# Redesigning a nanobody against a molybdopterin synthase subunit

The target is the molybdopterin synthase sulfur carrier subunit from *Euwallacea*.

Target sequence: MVVKVKLLLFARARELAGKSVDTLILPDALSCHNLLEIIVKQYSLQQIKSNILISVNQDLCHIEDHLSLSEGDEVAIIPPLSGG

Starting nanobody, numbered sequentially rather than by an antibody scheme: QVQLQESGGGTVQPGGSLKLSCSAAPEIPISKYILGWFRQAPGQEREFVAGIGAGKERPYYADSVKGRFTISRDNAMNAVYLQMNSVKAEDTAVYYCAAIRLRLDGGVPELELYWGQGTQVTVSS

Folding the sequences together gives this model.
Amino acid sequence: MVVKVKLLLFARARELAGKSVDTLILPDALSCHNLLEIIVKQYSLQQIKSNILISVNQDLCHIEDHLSLSEGDEVAIIPPLSGG
Amino acid sequence: QVQLQESGGGTVQPGGSLKLSCSAAPEIPISKYILGWFRQAPGQEREFVAGIGAGKERPYYADSVKGRFTISRDNAMNAVYLQMNSVKAEDTAVYYCAAIRLRLDGGVPELELYWGQGTQVTVSS
């Protein structure tokens, strides 16, 4: 029912959360929308919520996607990106 | 020297089509990268347009372009494309290709990010 995933936070998401890596216990089936809500609340990412991209094992998820998570999956929070 | 290079920009009429290309240097094997297209209109922040993952390579689109734009990748050619159909005036912008690699290097998360130099798309009636 629940799985332990590795959470990776980059750039602005890392700054707001105050950490770059965490372990998160999640339901093994949930929508990307619910995943976003959980992470935004837990890591105080409200400021950038509308501009975050989420990847699961390097595949981008859309808000409507239904995810099947496995133990040890990598969830990455890609914040708004600016060009150099 | 050049990591990512966009091409295919130009002027197109509303309702028309245009295909953008982005070629990556050999040191950036795109098969390992999440690839994206972003755009920036004058006075605005760069916004996400479309992306395609490295794993299952699922395309992902901003709501404003769904059903009109198609992202695809060609790992053999080391290239990513954006097919723009049914273009609108609001699509006018400089379009940037991006290659993103998410790594956990010895327990330390690293975000490797490359940007192209941009290609102008102008939708004019």

All structures and outcomes here are computed rather than measured, with each effect drawn from a comparison of predicted interfaces.

## Round 1: p.Gly107Pro and p.Pro109Leu

With p.Gly107Pro and p.Pro109Leu in CDR3, predicted binding is reduced relative to the starting design, which remains the parent, the design to build on. The binder's Pro109 rests against the target's Leu8, Phe10, Ser20 and Val21 and makes a backbone hydrogen bond to Arg14, while Gly107 only grazes Val21.

The variant cannot be placed reliably on the target. Proline restricts the backbone, so adding one and removing another may reshape the loop.

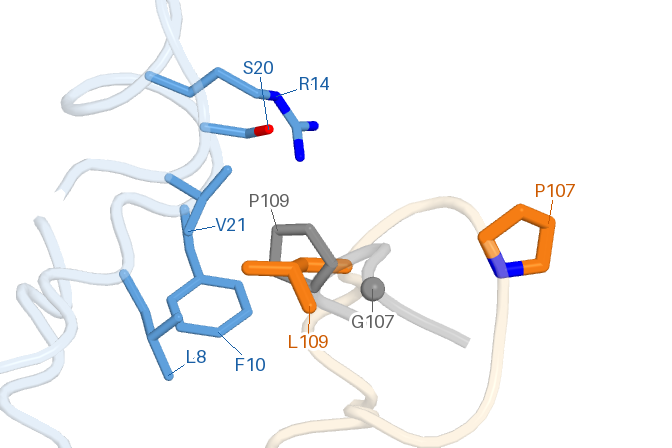
The substitutions p.Gly107Pro and p.Pro109Leu, with old side chains in gray, new ones in orange, and target Leu8, Phe10, Arg14, Ser20 and Val21 in blue. In every panel, a dashed line is a polar contact in that particular model; a bond that most other predictions lack is treated as absent in the text.

## Round 2: p.Glu57Ala and p.Arg58Lys

The CDR2 pair p.Glu57Ala and p.Arg58Lys leaves predicted binding essentially unchanged and is not kept. Binder residue 57 hydrogen-bonds to the target's Asp59 through its backbone, which alanine does too. Lysine retains the positive charge at 58, and with it the salt bridge to target Asp65.

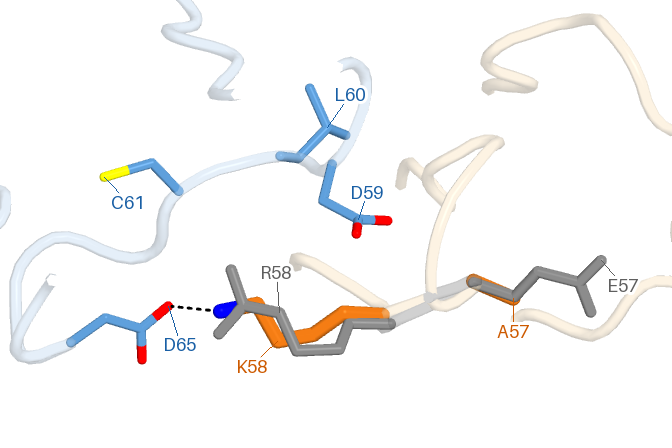
A view of p.Glu57Ala and p.Arg58Lys beside target Asp59, Leu60, Cys61 and Asp65.

## Round 3: p.Ile34Leu and p.Ala54Thr

Combining p.Ile34Leu in CDR1 with p.Ala54Thr in CDR2 makes little difference to predicted binding, so the parent stays. The binder's Ile34 lies against target Gln58 and Leu60, whereas leucine reaches only Gln58. Threonine at 54 preserves the backbone-to-backbone hydrogen bond with that glutamine, which may be why the pair is tolerated.

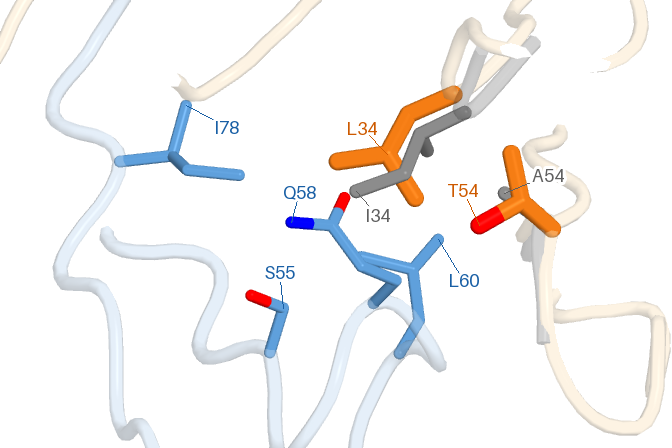
Target Ser55, Gln58, Leu60 and Ile78 around p.Ile34Leu and p.Ala54Thr.

## Round 4: p.Gly55Tyr

The CDR2 substitution p.Gly55Tyr is expected to enhance affinity, and the variant becomes the parent. Glycine offers only a backbone hydrogen bond to the target's Asp59. Tyrosine keeps it and lays a side chain against target Gln58, plausibly covering surface that glycine leaves bare.

The binder also gains backbone hydrogen bonds from Lys32 and Leu102 to target Gln58 and from Ala54 to Asp59, while losing the one from Pro109 to Arg14. One side chain seems to help all three loops settle around this patch.

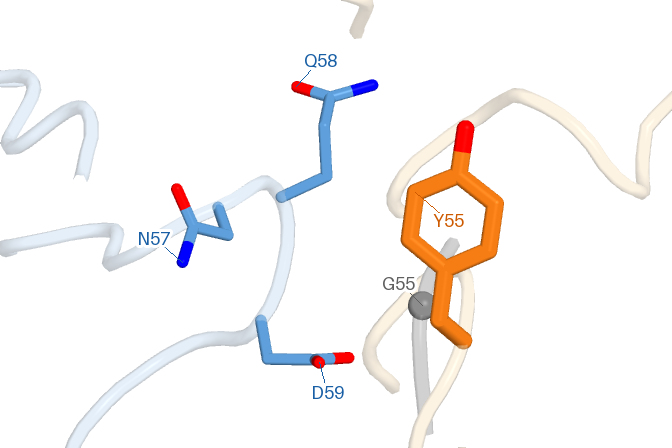
The site of p.Gly55Tyr, with target Asn57, Gln58 and Asp59.

## Round 5: p.Arg58Lys and p.Leu104Glu

When p.Arg58Lys is paired with p.Leu104Glu in CDR3, predicted binding is reduced, and both are dropped. Lysine again holds the salt bridge to target Asp65. The binder's Leu104 sits against target Lys6 and Leu8. Glutamate forms a salt bridge with Lys6, but it loses Leu8 and brings its negative charge close to the target's Glu74.

The backbone bonds from binder Lys32 and Leu102 to target Gln58 also disappear. Since lysine is tolerated in round 2, glutamate is the likelier cause.

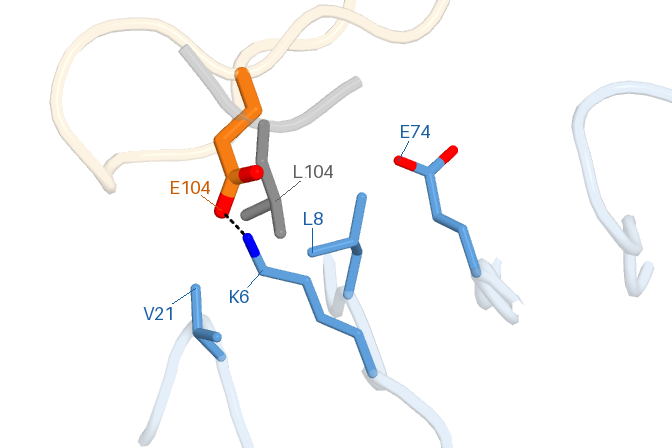
The substitution p.Leu104Glu among target Lys6, Leu8, Val21 and Glu74.

## Round 6: p.Lys32Asp and p.Leu111Met

Together, p.Lys32Asp in CDR1 and p.Leu111Met in CDR3 improve predicted binding, and both join Tyr55 in the parent. Binder residue 32 reverses its charge but keeps its backbone bond to target Gln58. Methionine, like leucine, gives the target's Phe10 a hydrophobic partner.

Elsewhere, the binder's Ala54 now nestles against Gln58. These small differences do not clearly explain the gain or show which substitution supplies it.

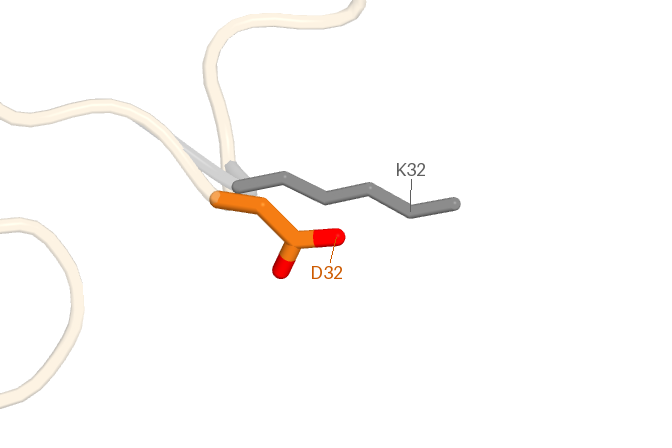
A close-up of p.Lys32Asp, with no target residue near enough to be drawn.

## Round 7: p.Gly53Tyr and p.Arg58Tyr

Introducing p.Gly53Tyr and p.Arg58Tyr into CDR2 is expected to reduce affinity sharply, so the parent stands. Its Gly53 lightly brushes target Gln58, Asp59 and Leu60, and its Arg58 leans on His62 while pairing with Asp65.

No dependable bound arrangement emerges for the variant. A bulky ring may not fit at 53, and tyrosine at 58 cannot form the salt bridge. Either could be responsible.

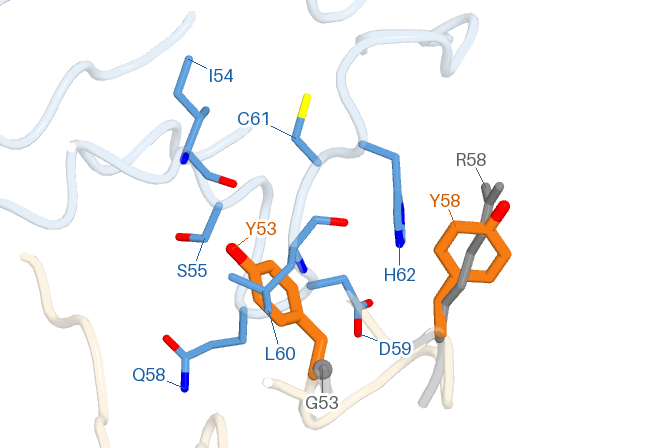
The p.Gly53Tyr and p.Arg58Tyr variant laid onto the parent's pose, near target Gln58, Asp59, Leu60 and His62.

## Round 8: p.Tyr33Ser and p.Arg103Leu

After p.Tyr33Ser in CDR1 and p.Arg103Leu in CDR3, predicted binding is reduced, and neither is retained. The binder's Tyr33 only skims target Gln58, as Arg103 does Leu8 and Glu74, and their replacements make no consistent contact.

Binder Asp32 and Leu102 lose their backbone bonds to target Gln58, although other contacts appear, including binder Ile100 against Leu81. The original residues may act indirectly, by supporting the shape of the loops.

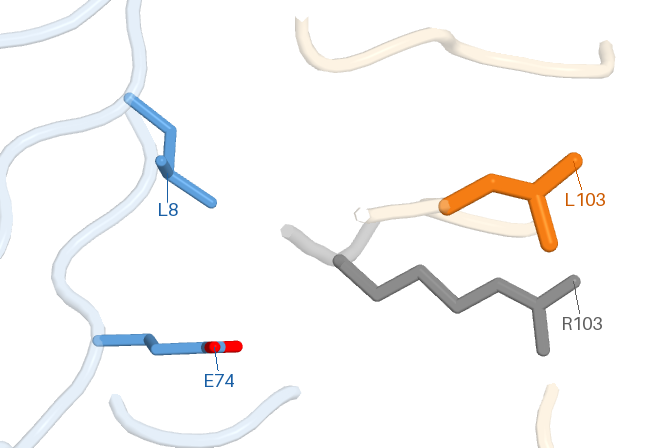
Target Leu8 and Glu74 alongside p.Arg103Leu.

## Round 9: p.Pro109Ala

With p.Pro109Ala in CDR3, predicted binding is about the same, and the parent keeps its proline. Alanine still meets target Leu8, Phe10 and Ser20, and the binder's Leu104 picks up the lost contact with Val21. A backbone bond from binder Pro59 to target His62 goes without evident cost. The ring at 109 appears dispensable when a small side chain replaces it.

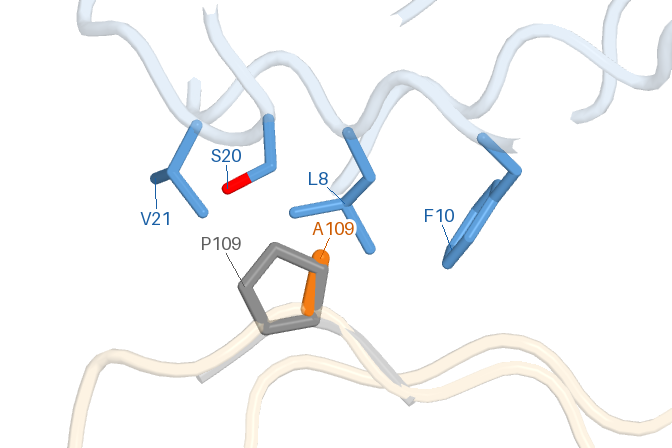
The site of p.Pro109Ala, with target Leu8, Phe10, Ser20 and Val21.

## Round 10: p.Leu104Glu

On its own, p.Leu104Glu is expected to reduce affinity and is set aside. In this parent, Leu104 fits against target Lys6, Leu8 and Glu74, with a backbone hydrogen bond to Glu74. Glutamate stays against only Lys6, forming a salt bridge, and places like charges together at Glu74.

Neither that bridge nor a new hydrogen bond from binder Tyr55 to target Gln58 compensates. A nearby lysine can make a site look inviting for an acid, yet this one seems better served by leucine's nonpolar fit.

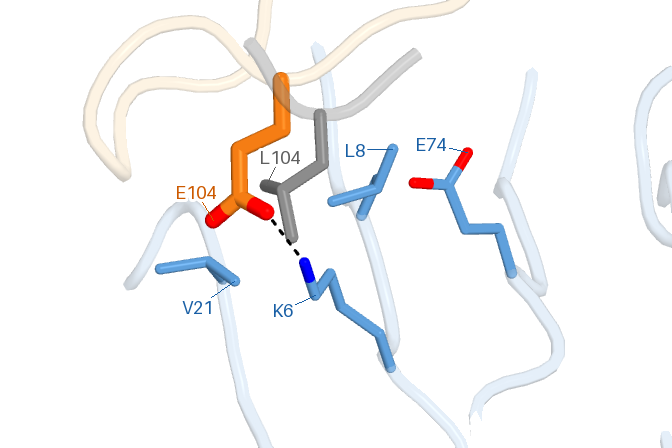
A view of p.Leu104Glu beside target Lys6, Leu8, Val21 and Glu74.

## Round 11: p.Tyr33Phe and p.Arg103Met

The substitutions p.Tyr33Phe and p.Arg103Met reduce predicted binding, leaving the parent in place. As in round 8, the faint contacts with target Gln58, Leu8 and Glu74 fade, and binder Leu102 slips off target Ala76. Other contacts shift in both directions.

Keeping an aromatic ring at 33 and a long chain at 103 is not enough. The hydroxyl may matter, or the positive charge near Glu74, but the contacts do not settle it.

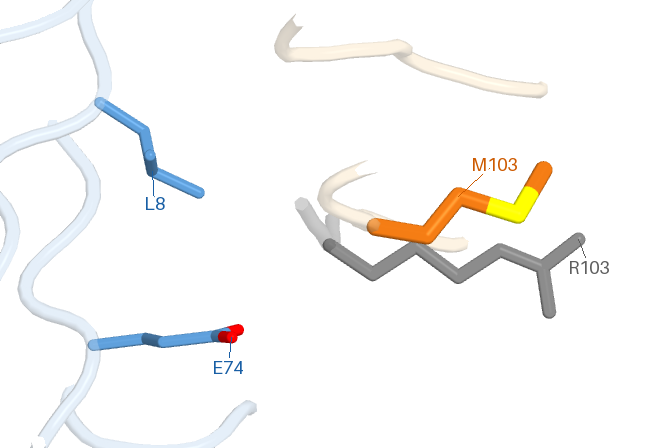
The substitution p.Arg103Met near target Leu8 and Glu74.

## Round 12: p.Arg101Gln and p.Glu110Val

With p.Arg101Gln and p.Glu110Val in CDR3, predicted binding is improved, and both pass into the parent. Before and after, binder residue 101 hardly reaches target Gln58, and 110 hardly reaches Phe10. Binder Asp32 even loses its bond to Gln58, and Pro109 its contact with target Leu8.

The contacts do not account for this result. Removing two charges from the rim might lower the cost of shedding water, but that is conjecture.

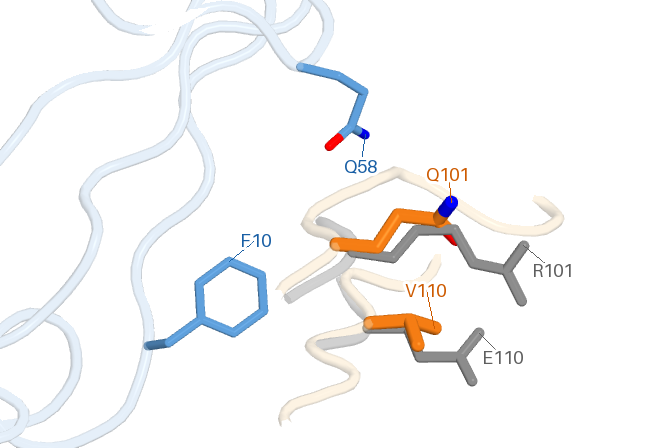
Target Phe10 and Gln58 with p.Arg101Gln and p.Glu110Val.

## Round 13: p.Ile100Thr and p.Leu113Trp

The CDR3 pair p.Ile100Thr and p.Leu113Trp greatly reduces predicted binding and is discarded. The parent's Leu113 presses against target Leu81, while its Ile100 lies at the fringe of Gln58, Ile78 and Leu81.

The variant's position on the target is too uncertain to read contacts from. A more polar residue at 100 may suit this hydrophobic area poorly, or tryptophan may crowd it.

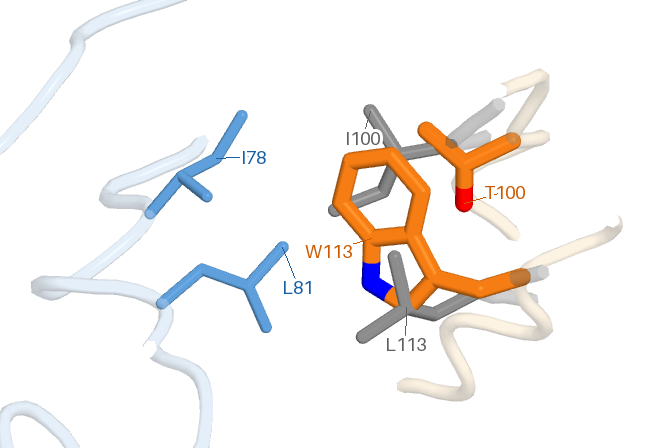
A view of p.Ile100Thr and p.Leu113Trp beside target Ile78 and Leu81.

## Round 14: p.Ile100Ala and p.Leu104Phe

Pairing p.Ile100Ala with p.Leu104Phe is expected to reduce affinity by a wide margin, so the parent holds. Alanine no longer reaches target Ile78 or Leu81. Phenylalanine keeps target Lys6 and Leu8 and adds Val21, but gives up both the packing and the backbone bond with Glu74.

Despite new contacts at target Gln58, the binder's Leu113 and Trp115 both lose Leu81. Ile100 may brace that cluster, though the larger ring at 104 could also displace the loop.

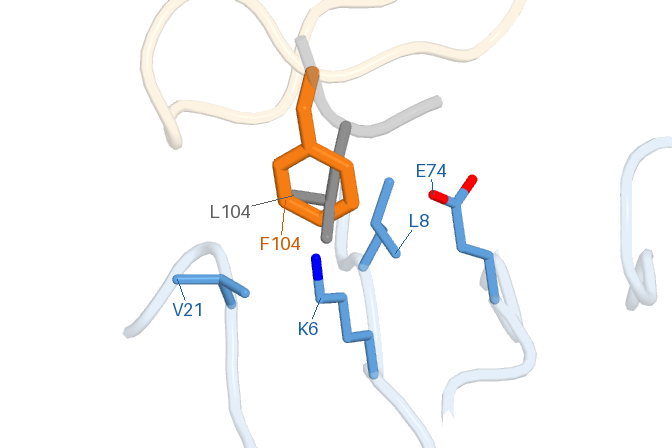
The substitution p.Leu104Phe among target Lys6, Leu8, Val21 and Glu74.

## Round 15: p.Arg58Lys and p.Leu104Glu

Applied to the current parent, p.Arg58Lys and p.Leu104Glu again reduce predicted binding and are not adopted. Lysine keeps the salt bridge to target Asp65 but loses His62. Glutamate pairs with target Lys6 and this time retains Leu8, yet lacks leucine's packing and backbone bond with Glu74.

No close approach of like charges appears here, so repulsion alone probably does not explain glutamate's poor showing.

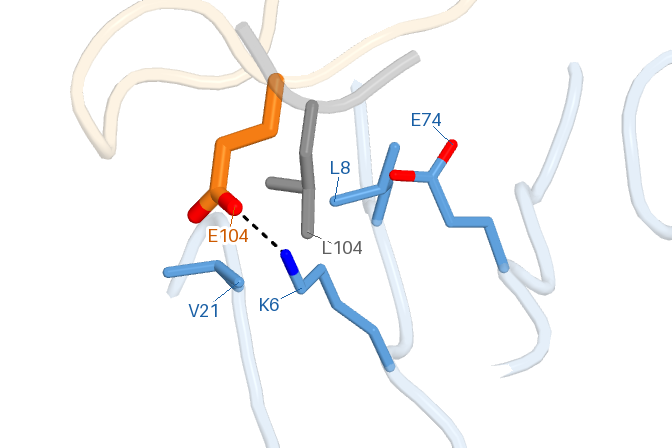
Target Lys6, Leu8, Val21 and Glu74 around p.Leu104Glu.

## Round 16: p.Arg58Ser and p.Ile100Glu

With p.Arg58Ser and p.Ile100Glu, predicted binding is severely reduced, and the parent is retained. The variant has no trustworthy placement, so any explanation rests on the parent's structure. Serine cannot replace arginine's salt bridge to target Asp65, and glutamate would put a charge near the target's hydrophobic Ile78 and Leu81.

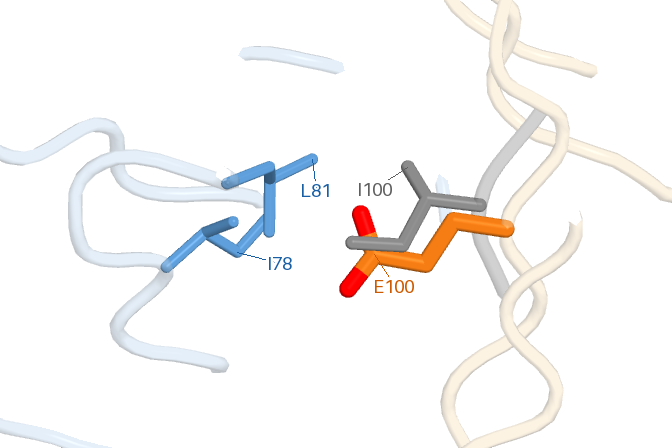
The site of p.Ile100Glu, with target Ile78 and Leu81.

## Round 17: p.Gly53Ala and p.Leu102Val

The combination of p.Gly53Ala in CDR2 and p.Leu102Val in CDR3 is expected to reduce affinity and is not kept. Valine preserves leucine's contacts with target Phe10, Ala76 and Ile78, but not its backbone bond to Gln58.

Alanine at 53 gains contact with target Asp59, while the neighbouring binder Ala54 loses its hydrogen bonds to Gln58 and Asp59. Even a methyl group may push this backbone out of position, which would fit round 7, although neither round isolates position 53.

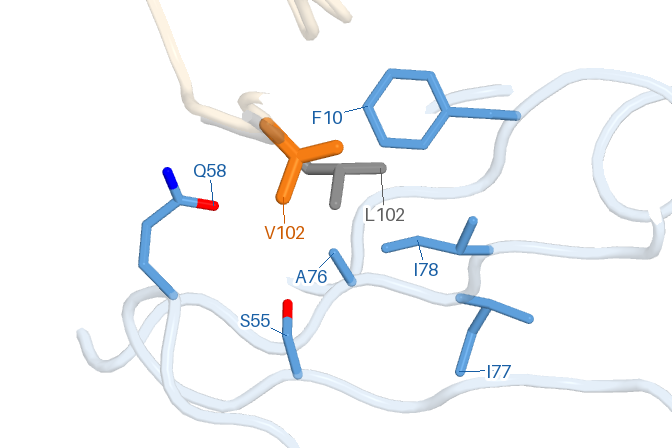
The substitution p.Leu102Val near target Phe10, Gln58, Ala76 and Ile78.

## The best design

The best design comes from round 12 and carries p.Lys32Asp, p.Gly55Tyr, p.Arg101Gln, p.Glu110Val and p.Leu111Met. Its predicted binding is greatly improved over the start, though the modelled interface is only moderately confident.

Final sequence: QVQLQESGGGTVQPGGSLKLSCSAAPEIPISDYILGWFRQAPGQEREFVAGIGAYKERPYYADSVKGRFTISRDNAMNAVYLQMNSVKAEDTAVYYCAAIQLRLDGGVPVMELYWGQGTQVTVSS

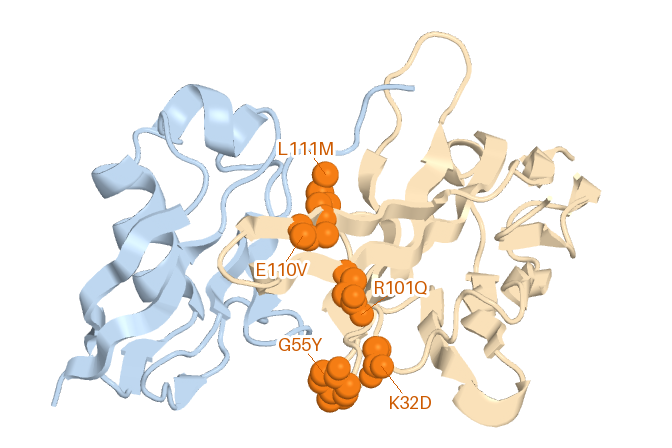
The whole final complex, with the target in pale blue, the binder in pale orange and side chains that differ from the start as orange spheres.

## What this target wants from a binder

At the target's Gln58 and Asp59, the predictions favor backbone hydrogen bonds from binder residues 54 to 56 and Leu102. They also favor tyrosine at 55, the only substitution shown to help on its own. Nearby, they favor a positive side chain at binder position 58 to meet target Asp65, with binder Phe48 and Tyr60 covering target Leu53.

Along CDR3, the preference is for medium-sized hydrophobic side chains: Leu102 against target Phe10, Ala76 and Ile78, Leu104 against Lys6, Leu8 and Glu74, and Met111 against Phe10. Binder Leu113 and Trp115 cover target Leu81, with Ile100 close by. Proline or alanine serves at 109. Asp32 with Met111, and the uncharged Gln101 with Val110, are favored only as pairs.

The clearest thing to avoid in the binder is glutamate at 104, despite its salt bridge. Paired substitutions also suggest caution about enlarging Gly53, removing the charge at 58, making Ile100 smaller or polar, shortening Leu102, putting aromatic rings at 104 or 113, and moving the proline from 109 to 107. The predictions also favor keeping Tyr33 and Arg103, however little they touch the target.